# A minibinder against a BolA-like protein, mutation by mutation

The binder covers a patch of the BolA-like protein that runs from a short loop, along a helical stretch bearing arginine and lysine, and onto a neighbouring strand. All structures and binding outcomes here are computed predictions, not measurements.

Target sequence: MSARTDAEAEQNQITSGVTPDTLTSSLKEKLEATHVEIMDLSGGCGQMYEAIIVSPQFAKKTTLARHRLVNAALKQEIAAIHAWTPKCHTPEEWEKKKAAS

Starting binder: NHNNMSPAIQRALEREIDRYEDRLIALEIRFHAAEGDRRRQRRIKAEMRRVLAQYRGVKDDYRARGYASYFIAMLYRRVLVIKDIILALQ

At the start, the binder's first helix pairs Glu14 with target Lys75, and Asp18, Glu21 and Asp22 with target Arg68. Its Ile25 and Glu28 sit by target Leu64, while its third helix reaches from target Thr63 to Ala83. Each mutant is made from, and compared with, the best design so far: the incumbent.

## 1. V81F

Applied to the starting design, V81F is predicted to disfavor binding. Val81, on the binder's third helix, only grazes target His67 and Trp84. Phenylalanine packs against His67, but binder Ile85 loses that same contact and binder Glu21 loses its salt bridge to target Arg68. The ring may be too bulky to fit without shifting its neighbours, and valine stays.

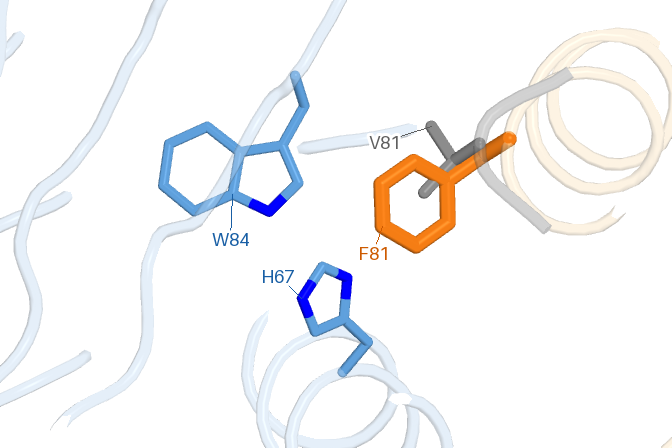
V81F beside target His67 and Trp84, with the old side chain gray, the new one orange and target residues blue. Only one of the repeated predictions is pictured each time, with dashes for its possible hydrogen bonds; the discussion ignores those that don't recur across predictions.

## 2. Y70R

The Y70R mutant is predicted to bind more tightly than the incumbent. On the third helix, tyrosine merely brushes target Ala79, whereas arginine hydrogen-bonds to the backbone of target Ala80. Binder Arg78 also gains packing against target Asn71. A long, flexible donor plausibly reaches this helix end more easily than a rigid ring. Y70R is carried forward.

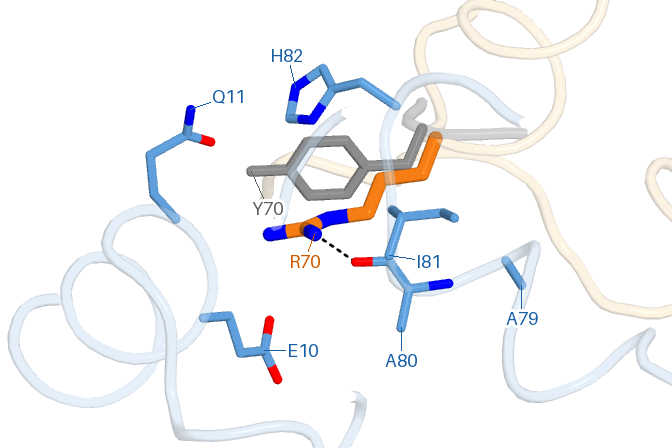
Y70R near target Ala79, Ala80, Ile81 and His82, with the old binder overlaid on the new pose.

## 3. D22K

For D22K, the prediction is essentially no change from the incumbent. A salt bridge to target Arg68 gives way to packing, with two positive charges close together, and binder Arg70 loses its hydrogen bond. Binder Asp18 regains a salt bridge to Arg68, which may compensate. Asp22 stays.

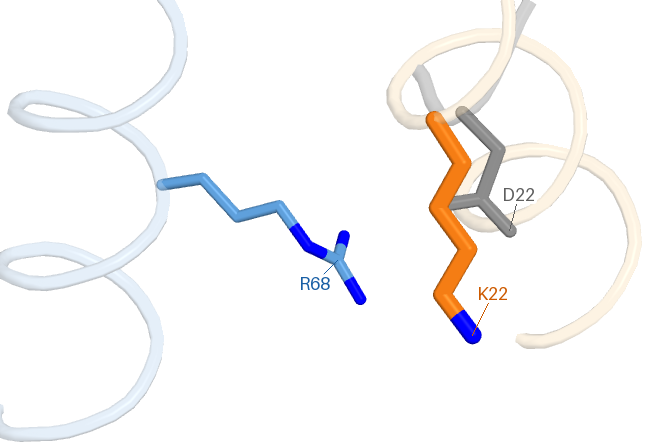
D22K beside target Arg68.

## 4. L87D

In the L87D mutant, modelled recognition of the target about equals the incumbent's. Neither side chain at this third-helix position makes a lasting target contact, and binder Arg78 loses its packing on target Asn71 without evident cost. Leu87 stays.

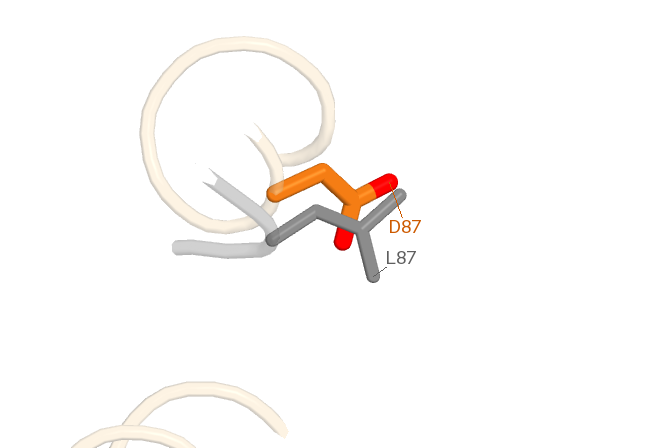
L87D, with no target residue close enough to draw.

## 5. E28I

Applied to the incumbent, E28I is predicted to disfavor binding strongly. Binder Glu28 hydrogen-bonds to target Thr62 and to the backbone of Thr63 and Leu64, where a target helix begins. A helix's first turn exposes backbone NH groups that suit a carboxylate, and isoleucine cannot accept their hydrogen bonds. That is the likely cause, though the mutant cannot be placed reliably on the target. Glu28 stays.

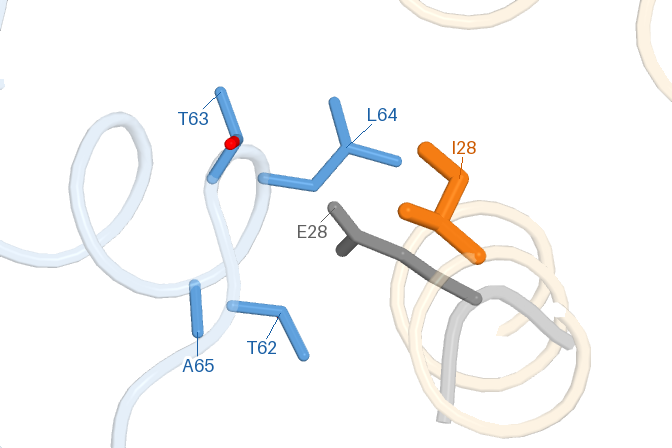
E28I overlaid on the earlier design's pose, by target Thr62, Thr63, Leu64 and Ala65.

## 6. H2V and A73L

The mutant with H2V and A73L is expected to bind about as tightly as the incumbent. Binder position 2, in a loop, has no persistent target contact either way. On the third helix, Ala73 skims target His82, and the larger leucine finds no steady partner. Neither mutation is kept.

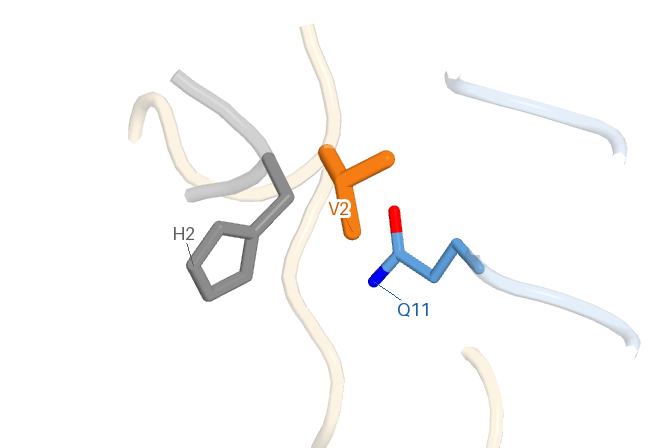
H2V near target Gln11, with the old binder overlaid on the new pose.

## 7. K59L and I85S

Together, K59L and I85S give a predicted improvement on the incumbent. Binder position 59, on the second helix, has no stable target contact before or after. Binder Ile85 packs against target Thr63, Leu64 and His67, which serine touches only lightly. These contacts do not explain the gain, and neither mutation can be credited alone. Both are carried forward.

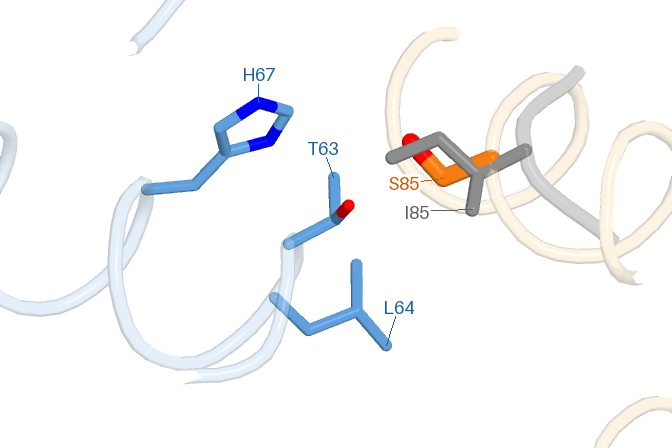
I85S beside target Thr63, Leu64 and His67.

## 8. E28H

In the E28H mutant, predicted recognition is far poorer than in the incumbent. No trustworthy bound arrangement emerges, so the new contacts are unknown. Histidine can hydrogen-bond, but presumably lacks the charge and reach with which glutamate caps target Thr63 and Leu64. Polarity alone appears insufficient, and Glu28 stays.

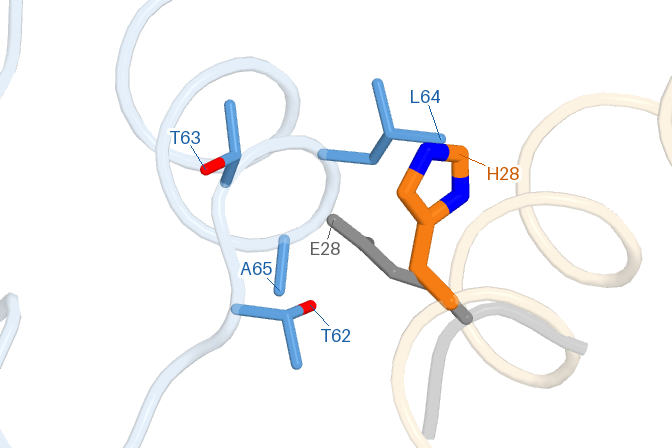
E28H overlaid on the earlier design's pose, by target Thr62, Thr63, Leu64 and Ala65.

## 9. E21I and S85K

Applied together, E21I and S85K are computed to disfavor binding heavily. Binder position 21 trades its salt bridge with target Arg68 for simple packing. Binder Lys85 lies against target Thr63 and His67, which serine hardly reaches, and binder Arg70 loses its packing on target Ala80. Either the lost charge pair or the long cation on an already basic surface could be responsible. Both mutations are dropped.

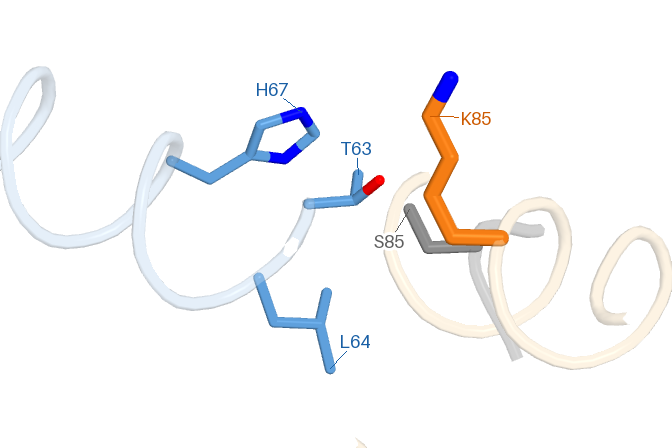
S85K beside target Thr63, Leu64 and His67.

## 10. I25E

The I25E mutant is predicted to bind about as tightly as the incumbent. Binder Ile25 rests on target Leu64, Ala65 and Arg68; glutamate keeps the Ala65 contact and forms a salt bridge with Arg68. Meanwhile, binder Glu28 loses its hydrogen bond to target Thr62 and its packing on Leu64. Gains and losses seem to cancel, and Ile25 stays.

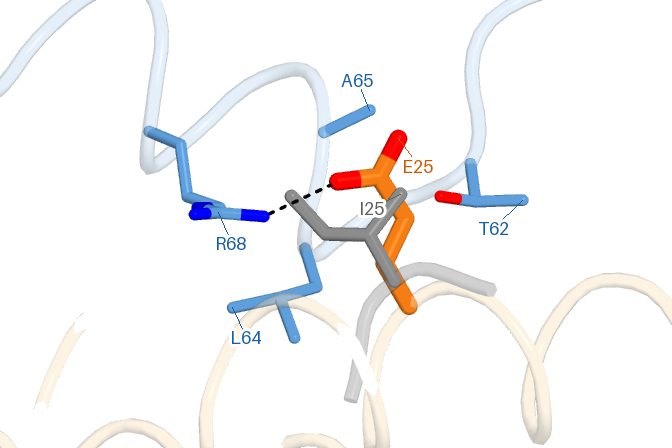
I25E among target Thr62, Leu64, Ala65 and Arg68.

## 11. R77H

R77H is a computed improvement on the incumbent. Arg77, on the binder's third helix, packs only against target Ala83. Histidine keeps that contact, adds target Trp84 and hydrogen-bonds to target Thr85. A ring with a polar group appears to suit this strand better than a long, flexible cation. R77H is carried forward.

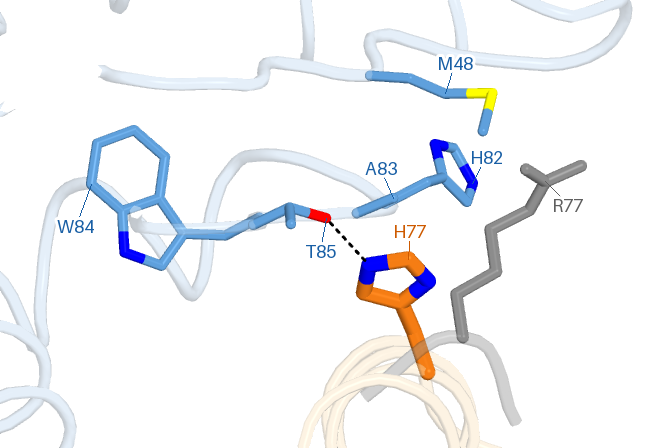
R77H beside target Ala83, Trp84 and Thr85.

## 12. H77Y

In the H77Y mutant, predicted recognition is level with the incumbent's. Tyrosine reproduces histidine's packing on target Ala83 and Trp84 and its hydrogen bond to Thr85, suggesting that either polar ring can serve. His77 stays.

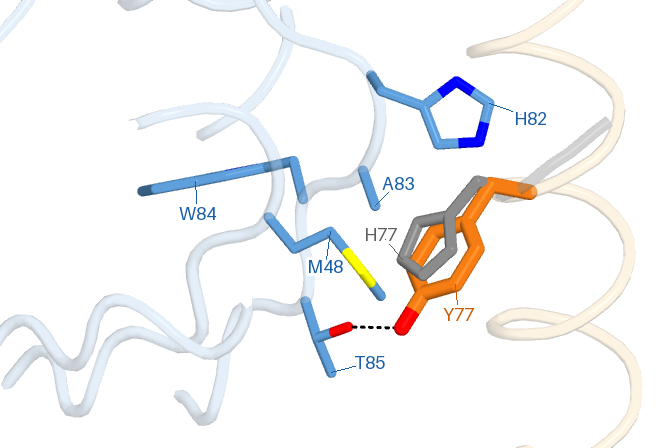
H77Y beside target Ala83, Trp84 and Thr85.

## 13. V81Q

Applied to the incumbent, V81Q is predicted to disfavor binding sharply. Binder Val81 now packs against target Thr85, and glutamine adds hydrogen bonds to that residue and the backbone of target Trp84. Other contacts rearrange: binder Asp18 replaces Glu21 in a salt bridge to target Arg68, binder His77 loses its packing on Trp84, and binder Arg78 switches from target Asn71 to His67. The new bonds probably fail to repay this disturbance. Val81 stays.

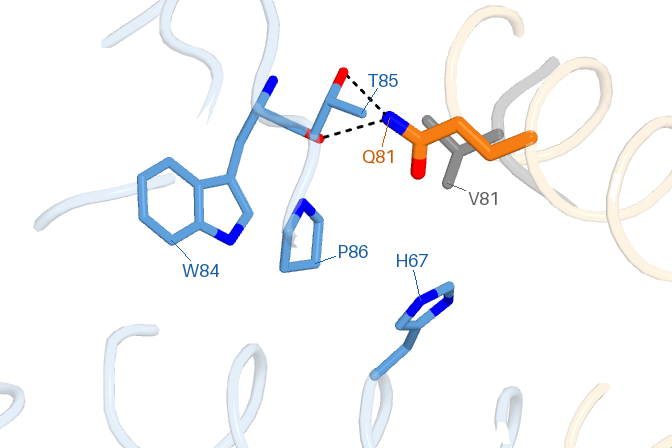
V81Q among target His67, Trp84, Thr85 and Pro86.

## 14. I29A

The I29A mutant is expected to bind about as tightly as the incumbent. Ile29, on the binder's first helix, makes a glancing contact with target Thr62 that alanine gives up at no apparent cost. Ile29 stays.

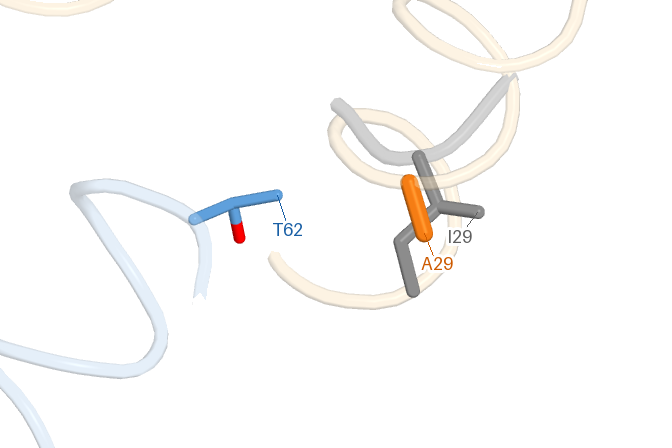
I29A near target Thr62.

## 15. I29L

For I29L, the computed result is no real change from the incumbent. Leucine brushes target Thr62 just as isoleucine does, so branching seems unimportant here. The mutation is not kept.

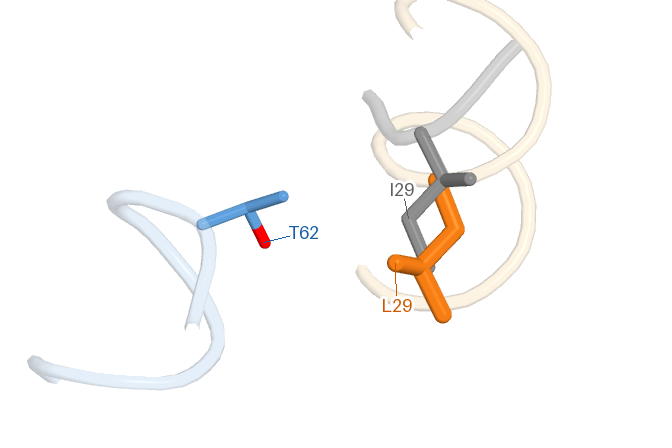
I29L near target Thr62.

## 16. I29H and A73Q

With I29H and A73Q, modelled recognition roughly matches the incumbent's. Two faint contacts become definite: binder His29 packs against target Thr62, and binder Gln73 hydrogen-bonds to target His82. At the rim of an interface, such contacts may be worth little more than the interactions with water they replace. Neither mutation is kept.

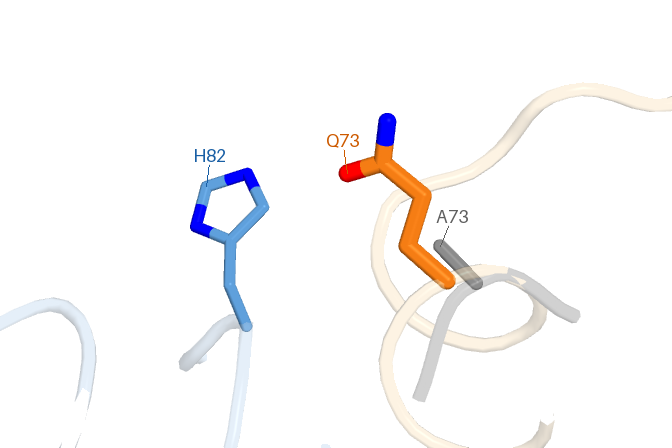
A73Q beside target His82.

## 17. H2Y

Applied to the incumbent, H2Y is predicted to be binding-neutral. Like histidine and valine, tyrosine at this binder loop position forms no lasting target contact. His2 stays.

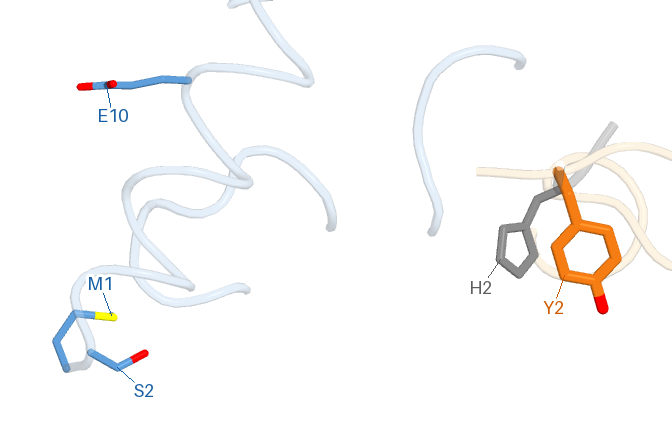
H2Y near target Met1, Ser2 and Glu10.

## What this target wants from a binder

The best design overall is mutant 11, carrying K59L, Y70R, R77H and I85S. It is predicted to bind far better than the start, with a confidently modelled interface.

Final binder: NHNNMSPAIQRALEREIDRYEDRLIALEIRFHAAEGDRRRQRRIKAEMRRVLAQYRGVLDDYRARGYASRFIAMLYHRVLVIKDSILALQ

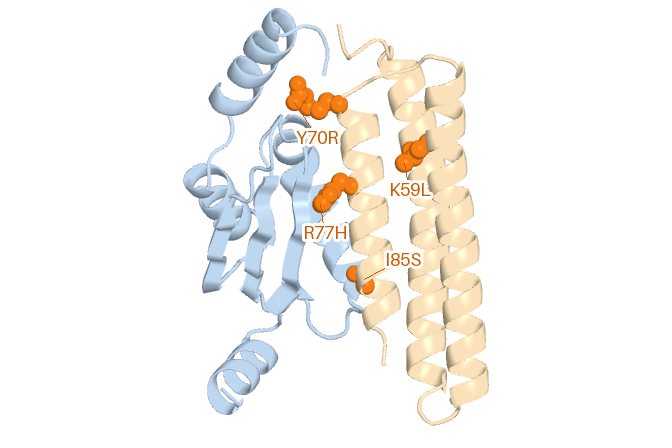
The final complex, with the target pale blue, the binder pale orange and side chains that differ from the start as orange spheres.

On the binder's first helix, the predictions favor glutamate at 28 to cap the target helix at Thr63 and Leu64; isoleucine and histidine both fare far worse. They also favor acids around target Arg68. Binder Glu21 loses its salt bridge there in three poorer mutants, though none isolates that loss, while Asp22 tolerates lysine and Ile25 tolerates glutamate.

On the third helix, the predictions favor arginine at 70 by target Ala80, histidine or tyrosine at 77 against the target strand, and compact valine at 81 over phenylalanine or glutamine. Serine at 85 is favored in combination with K59L, while lysine there combined with E21I is best avoided. Binder Glu14, His32, Met74, Arg78 and Ile82 also contact the target, but their preferences are untested.

The mutations tried at binder positions 2, 29, 73 and 87 make little difference. Overall, the predictions favor new contacts that leave the helix cap and the Glu21 salt bridge intact; extra hydrogen bonds alone do not ensure a better design.